Antibody designs against a Piscirickettsia RelE family toxin

The target was a type II toxin-antitoxin system RelE family toxin from Piscirickettsia.

Target sequence (residues written without a prefix): MPTYELRFKKSAIKDLTKITKSLPKSKRRLLKEQIDSLSYNPQPENSKKLKGYDSLYRVNMDNYRVVYTIEKGCIYIIEVILVAHRGEVYKLLKQMKVT

Starting Fv (H: for heavy and L: for light, each chain numbered sequentially): VH: EVQLVQSGAEVKKPGASVKVSCKASGYTFTNYYMYWVRQAPGQGLEWIGEINPKNGNTNFNEKFKSRATLTVDTSTSTAYLELSSLRSEDTAVYYCARGSRLDYWGQGTLVTVSS VL: DIQMTQSPSSLSASVGDRVTITCKASQNVIKRLAWFQQKPGKAPKGLIYSASKLESGVPSRFSGSGSGTDFTLTISSLQPEDFATYYCQQYVLIELTFGQGTKVEIK

Predicted starting complex, target first:
């Protein structure tokens, strides 16, 4: 069965590290499992395409959002580009100059 | 069954180029990135680069970026690594492997660089 | 680049022993960590992916655990065919990196 290649921007790993340090152990595990599951299903029911961007999606995890691309023209690539609090996503995307 | 079959051993002089092939079977070739990894004698594993066989896009370890070329031929389900300006420290077994977790590996191709 | 550091570099053990190999990542790799077995003259063989999931056909005496930066491969009861070198690998970033290897020798 094909699976998606899940990869991360270096900045997204830094985001994730900071956020998981502030989370209870059980919520850290759930966040990691939610992210891992994207390699099997890149558009789960709790995902949404971000308005104003060509190929950006996000999934919800409590008050956090995992923002990722699905590589256009590639069947099996997902890049996590941002992990942030729900209220900060668009502000941070503008700062990253993401289209 | 998934198989990756590589071309045979090569002996090269410093400054030459080598081209290693990797023929895939048992899966849809364009559904998985192809990775290249090498192992010098008695040493560990070193990632060289990756190629998306659907569109030809590549990414390289910076160490090899100026000397390595990755290509595919989707009609034959074959991936190629070409390494130019060979040096003695490029002596290694070169492997192709499927997907970022490297779940299937070719048998390896020994490239020996000696004067 | 994410550096992967294995411990120990080598070990000697007897058939039937419990063997534990550790792998530490210099940065968070989440659970995107694989373990490989390599016998002399052979290509590496996948054992574990996603930190703890067994590859198809891998004996149940192999197990993996960990997340984030600290990971463990365990062989619950060492068999003669387990004499090999073991590598960890992160695949969280495009730039794949491997541990330096752990050679398991029969005592």
């Amino acid at each position: 069965m094909p699976t998606y290649e899940l990869r991360f921007k270096k900045s997204a790993i830094k985001d994730l590290t900071k956020i998981t340090k502030s989370l209870p152990k059980s919520k850290r595990r759930l966040l990691k499992e939610q992210i891992d599951s994207l390699s099997y299903n890149p558009q789960p029911e709790n995902s949404k395409k971000l308005k104003g961007y060509d190929s950006l999606y996000r999934v919800n995890m409590d008050n956090y959002r995992v923002v990722y691309t699905i590589e256009k023209g590639c069947i099996y690539i997902i890049e996590v580009i941002l992990v942030a609090h729900r209220g900060e996503v668009y502000k941070l995307l503008k700062q990253m100059k993401v289209t | 069954e998934v198989q990756l079959v590589q071309s045979g051993a090569e002996v090269k002089k410093p400054g030459a180029s080598v081209k290693v092939s990797c023929k895939a079977s048992g899966y849809t070739f364009t559904n998985y990135y192809m990775y290249w990894v090498r192992q010098a004698p008695g040493q560990g594993l070193e990632w060289i680069g990756e190629i998306n066989p659907k569109n030809g896009n590549t990414n390289f370890n910076e160490k090899f970026k100026s000397r390595a070329t990755l290509t595919v031929d989707t009609s034959t389900s074959t991936a190629y690594l070409e390494l130019s300006s060979l040096r003695s420290e490029d002596t290694a077994v070169y492997y192709c492997a499927r997907g970022s977790r490297l779940d299937y590996w070719g048998q390896g191709t020994l490239v020996t660089v000696s004067s | 680049d994410i550096q992967m550091t294995q411990s120990p570099s080598s070990l000697s053990a007897s058939v039937g022993d419990r063997v534990t190999i550790t792998c530490k990542a210099s940065q968070n790799v989440i659970k995107r960590l694989a373990w490989f077995q390599q016998k002399p003259g052979k290509a590496p063989k996948g054992l574990i992916y996603s930190a703890s999931k067994l590859e198809s056909g891998v004996p149940s005496r192999f197990s993996g655990s960990g997340s984030g930066t600290d990971f463990t491969l365990t062989i619950s009861s060492l068999q003669p065919e387990d004499f090999a070198t073991y590598y960890c690998q992160q695949y969280v970033l495009i730039e794949l990196t491997f541990g330096q290897g752990t050679k398991v020798e029969i005592k």

All structures and effects described here come from a prediction model and may not match what real proteins do.

The first design made the replacement L:R32H in CDR-L1. The arginine had rested against the target's L6 and F8 and formed a salt bridge with D36. The change was predicted to be harmless, without being helpful, so the starting design remained the baseline. Histidine lost the salt bridge and the F8 contact but stayed against L6 and hydrogen-bonded to its backbone, which may have compensated.

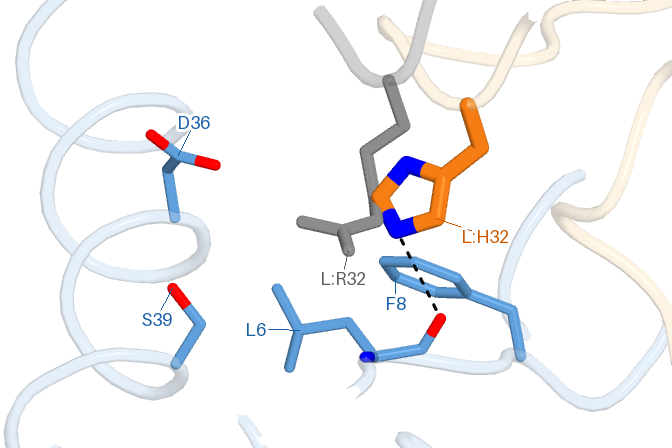
L:R32H near L6, F8, D36 and S39, with the old side chain in gray, the new one in orange and target residues in blue. Dashes in these pictures mark polar contacts in a single prediction; only those that persist from model to model count as bonds in the text.

The next design paired H:G99Y in CDR-H3 with L:Y91G in CDR-L3. The glycine had only grazed E5, and the tyrosine had only grazed L6. Predicted affinity was far lower, and the model could not place the antibody reliably. Adding a ring to one loop and removing one from the other may have disturbed the shape of the binding site, though either replacement could have been responsible.

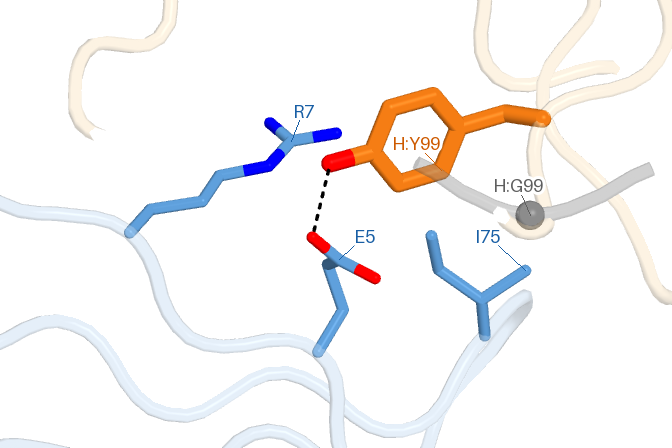
H:G99Y with the target's E5, R7 and I75.

L:N28Y in CDR-L1 came with L:K53V in CDR-L2. The original residues had hydrogen-bonded to T17 and Y40, respectively. Together the replacements were predicted to impair binding. The tyrosine reached T20 and K32, hydrogen-bonded to K32 and held T17 through its own backbone. The valine found no lasting partner, and L:R32 lost its salt bridge to D36. The polar contacts given up may have outweighed the tyrosine's gains.

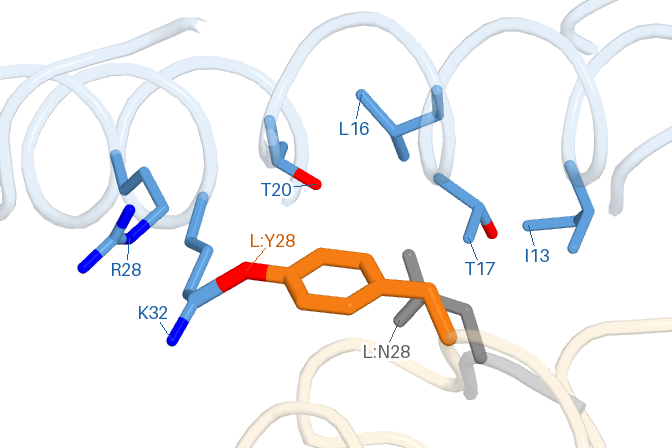
L:N28Y among I13, L16, T17, T20, R28 and K32.

L:V92D altered a CDR-L3 valine that had nestled against F8 and I13. This design was much less likely to bind, by the model, and had no dependable bound arrangement. Aspartate is close to valine in size but is costly to take out of water, and these hydrophobic neighbors probably offered its charge nothing in return.

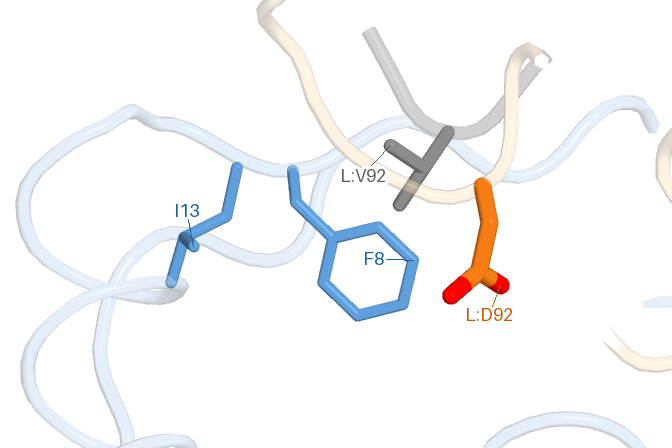
L:V92D beside F8 and I13.

Another design combined H:N31Y in CDR-H1 with L:N28S. The heavy-chain asparagine had been in faint contact with I75, while the light-chain one had hydrogen-bonded to T17. Predicted affinity was probably lower, and the pair was set aside. The tyrosine lay against C74, but the shorter serine merely brushed I13, T17 and K32. Losing the T17 bond was a plausible cost, although it was never tested alone.

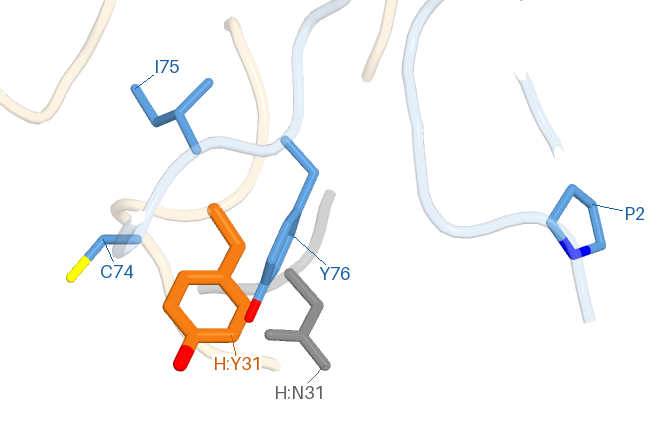
H:N31Y with P2, C74, I75 and Y76.

L:R32K was tried together with L:E95R in CDR-L3. The arginine had contacted L6, F8 and D36, and the glutamate had lain just within reach of K10. The pair was predicted to be very harmful, leaving the antibody's position uncertain. Since histidine had been tolerated at L:32, the arginine itself was not indispensable. Reversing a charge near K10 may have caused repulsion, but a poor fit for lysine could not be excluded.

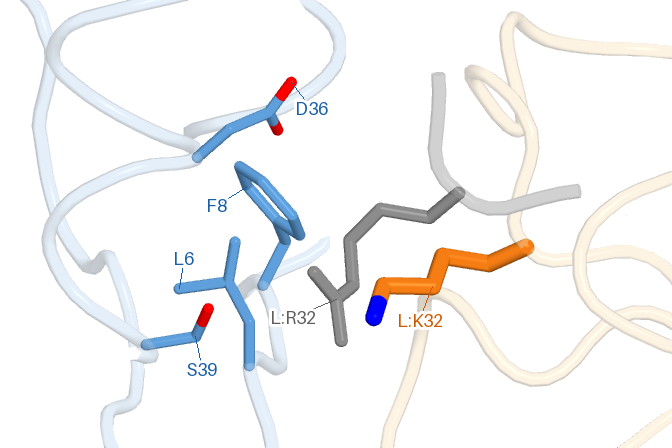
L:R32K with L6, F8, D36 and S39.

H:N55S in CDR-H2 accompanied H:S100K in CDR-H3. The asparagine had hardly met E71, whereas the serine had hydrogen-bonded to E5 through both its backbone and its side chain. By the model, this design was less likely to bind, and no trustworthy complex emerged. Although lysine complements glutamate in charge, its length may have spoiled the close fit that serine allowed. The share due to H:N55S was unknown.

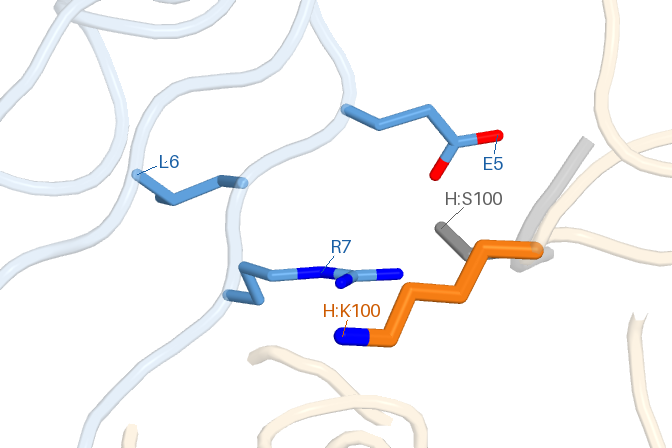
H:S100K next to E5, L6 and R7.

H:Y33E replaced a CDR-H1 tyrosine whose ring had lain against R7 and I77. It was predicted to impair binding severely, and the model settled on no clear placement. Glutamate might have paired with R7, but that arginine already had a salt bridge with H:E50. The replacement probably removed useful ring packing while bringing another negative charge close to E5.

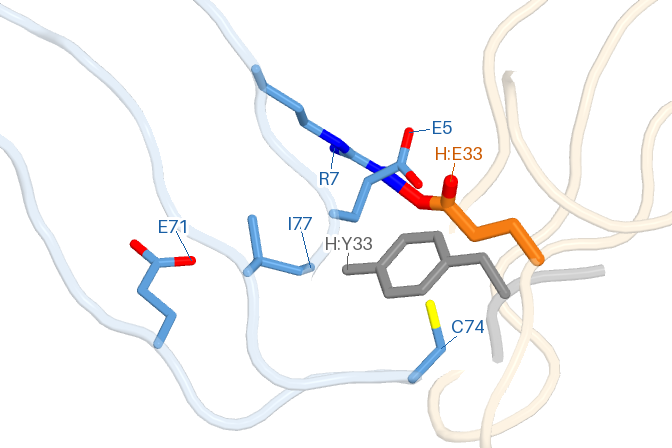
H:Y33E among E5, R7, E71, C74 and I77.

L:K53W, made alone, exchanged the lysine that had hydrogen-bonded to Y40 for tryptophan. Predicted affinity fell sharply, and the complex could not be modelled with confidence. Together with the earlier valine design, this suggested that the position suited a flexible, polar side chain better than a hydrophobic one.

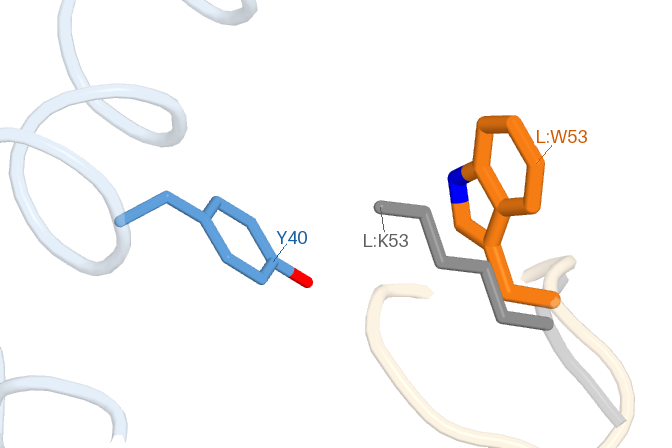
L:K53W overlaid on the baseline's pose, with the target's Y40.

H:N55D was then combined with L:L93K in CDR-L3. The asparagine had been at the fringe of E71, and the leucine had leaned on F8 and K10. The model made this design far less likely to bind and gave it no reliable orientation. Each replacement put a charge near a like charge on the target, aspartate by E71 and lysine by K10, so repulsion at either site was a possible cause.

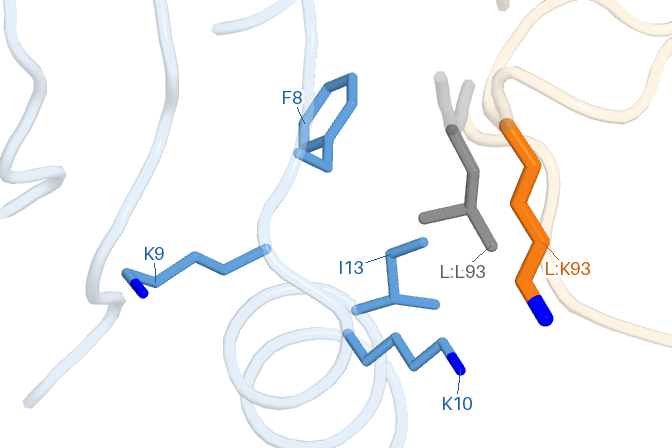
L:L93K with F8, K9, K10 and I13.

The following design introduced H:N31R and L:K31W, one in each chain's first CDR. The old residues had made only glancing contact, with I75 and D36 respectively. The pair was predicted to improve binding and became the baseline. The arginine lay along C74 and Y76 and hydrogen-bonded to Y76. The tryptophan settled against L16, K32 and I35 on the target's helices and hydrogen-bonded to D36. Filling two underused positions apparently outweighed losses elsewhere, including the salt bridge from L:R32 and the backbone bond from H:S100, though neither replacement could be credited alone.

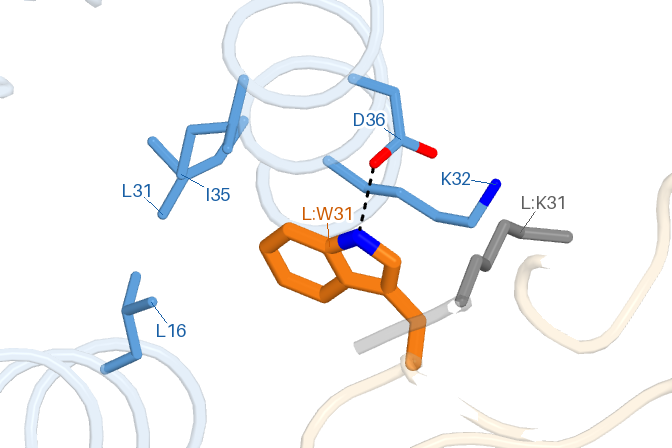
L:K31W among the target's L16, L31, K32, I35 and D36.

On this baseline, L:W31F was paired with L:L96I in CDR-L3. The tryptophan had touched L16, K32, I35 and D36, while the leucine had no consistent target contact. Predicted affinity was lower. Phenylalanine still met K32, I35 and D36, but it no longer reached L16 and had no ring NH to donate to D36. That pointed to the value of tryptophan's size and hydrogen bond, although the isoleucine, also out of contact, could have acted indirectly.

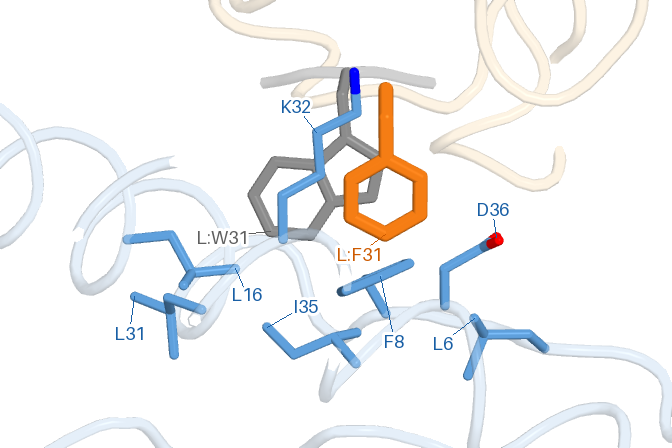
L:W31F with the target's L6, F8, L16, L31, K32, I35 and D36.

L:S52H changed a CDR-L2 serine that had only skimmed K32. Predicted binding was essentially unchanged, and the baseline was kept. Histidine engaged K32 no more closely, so the extra bulk seemed to add little. Elsewhere, H:P53 gained contact with I75 and H:Y33 lost a hydrogen bond to R7.

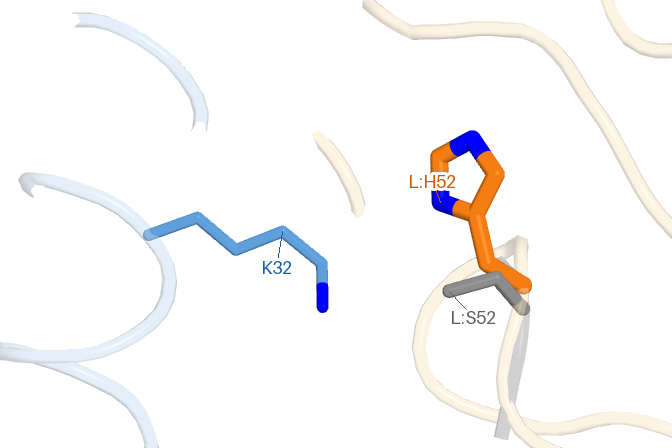
L:S52H near K32.

H:Y33F removed the hydroxyl from a tyrosine that, in the baseline, hydrogen-bonded to R7 and rested on R7, I75 and I77. The replacement was predicted to be helpful and was carried forward. Phenylalanine lay against E5, R7 and I77. In the light chain, L:S52 gained a hydrogen bond to K32, and L:K53 was no longer close to that like charge. Read alongside the glutamate result, this suggested that the ring mattered and the hydroxyl was dispensable.

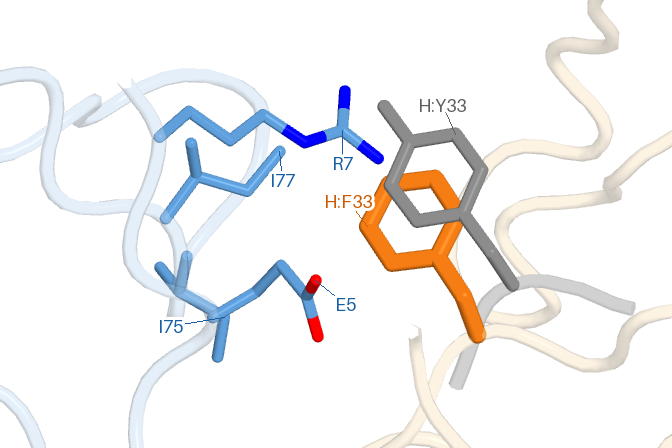
H:Y33F with E5, R7, I75 and I77.

Next came L:S52D with L:I94T in CDR-L3. The serine had been hydrogen-bonded to K32, and the isoleucine had lain against R7. This design was more likely to bind, by the model, and became the baseline. Aspartate formed a salt bridge with K32, while threonine kept the R7 contact and added a hydrogen bond to it. The antibody also shifted on the target: H:F33 left R7 and I77 for G73 and C74, and the backbone of H:R31 paired with that of T3. Better partners for two basic residues offered a likely explanation, but their effects could not be separated from each other or from the shift.

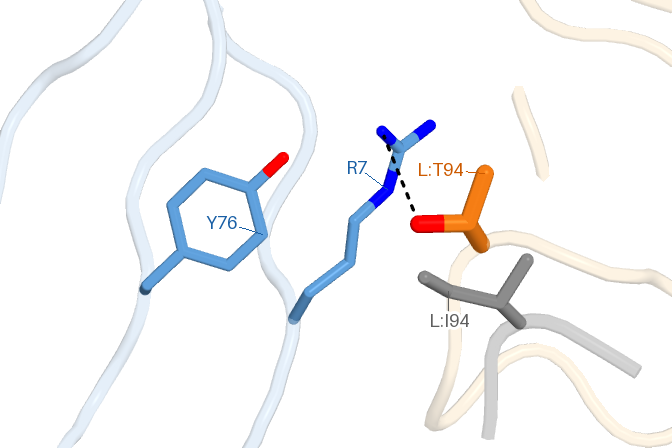
L:I94T beside R7 and Y76.

H:G99S was tested with L:L93T. The glycine had scarcely touched E5, and the leucine now had only slight contact with R7 and F8. The pair was predicted to be harmless but brought no gain, so the baseline stood. Both new residues stayed just as marginal to the interface. These positions seemed to accept small, uncharged replacements, in contrast to the earlier pairs that had placed tyrosine or lysine there.

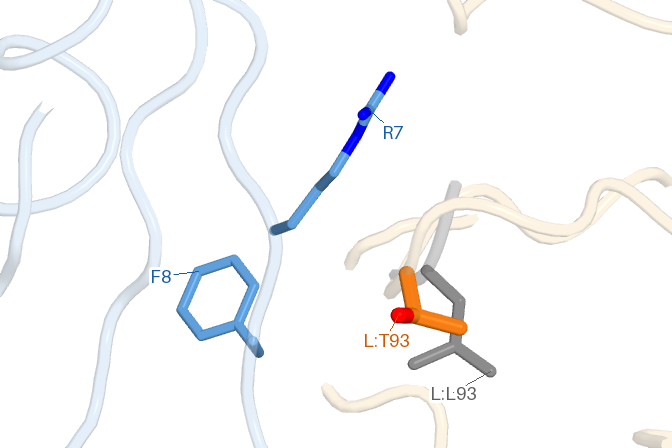
L:L93T with R7 and F8.

The best design overall carried H:N31R, H:Y33F, L:K31W, L:S52D and L:I94T. Its predicted affinity was far higher than that of the starting design, and its interface was modelled with confidence.

Final sequence: VH: EVQLVQSGAEVKKPGASVKVSCKASGYTFTRYFMYWVRQAPGQGLEWIGEINPKNGNTNFNEKFKSRATLTVDTSTSTAYLELSSLRSEDTAVYYCARGSRLDYWGQGTLVTVSS VL: DIQMTQSPSSLSASVGDRVTITCKASQNVIWRLAWFQQKPGKAPKGLIYSADKLESGVPSRFSGSGSGTDFTLTISSLQPEDFATYYCQQYVLTELTFGQGTKVEIK

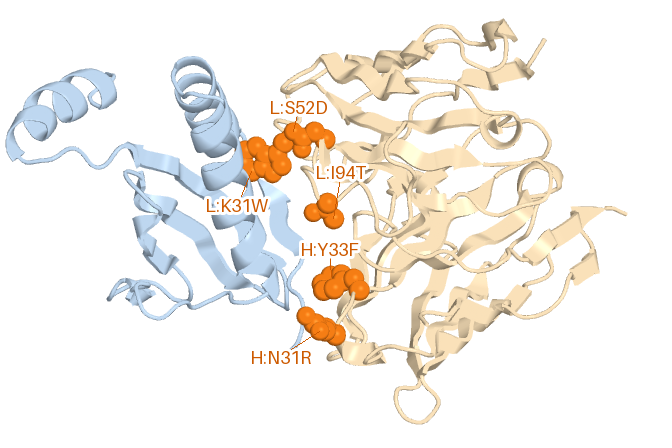
The whole final complex, with the target in pale blue, the binder in pale orange and side chains that differ from the start as orange spheres.

The predictions favored a hydrophobic core over the target's F8, I13, L16 and I35, supplied by L:I30, L:W31 and L:V92. Tryptophan suited L:31, where it also hydrogen-bonded to D36, and nonpolar valine suited L:92, where its backbone paired with F8. Around this core, the best design matched the helices with polar partners: L:N28 for T17, L:D52 for K32, L:K53 for E33, and L:R32 for D36, although histidine had served about as well at L:32 in the starting design.

Along the target's first strand, the predictions favored a small hydrogen-bonding residue at H:100 for E5 and a nonpolar aromatic ring at H:33. R7 was held by the acidic H:E50 and the hydroxyls of H:Y35 and L:T94, while H:R31 engaged the N-terminal residues M1 to T3.

The clearest things to avoid, by the model, were an acidic residue at L:92 or H:33 and tryptophan at L:53. Evidence from paired replacements also argued, less directly, against like charges near K10 or E71, large side chains at H:99 or H:100, and giving up L:N28, L:W31 or L:Y91.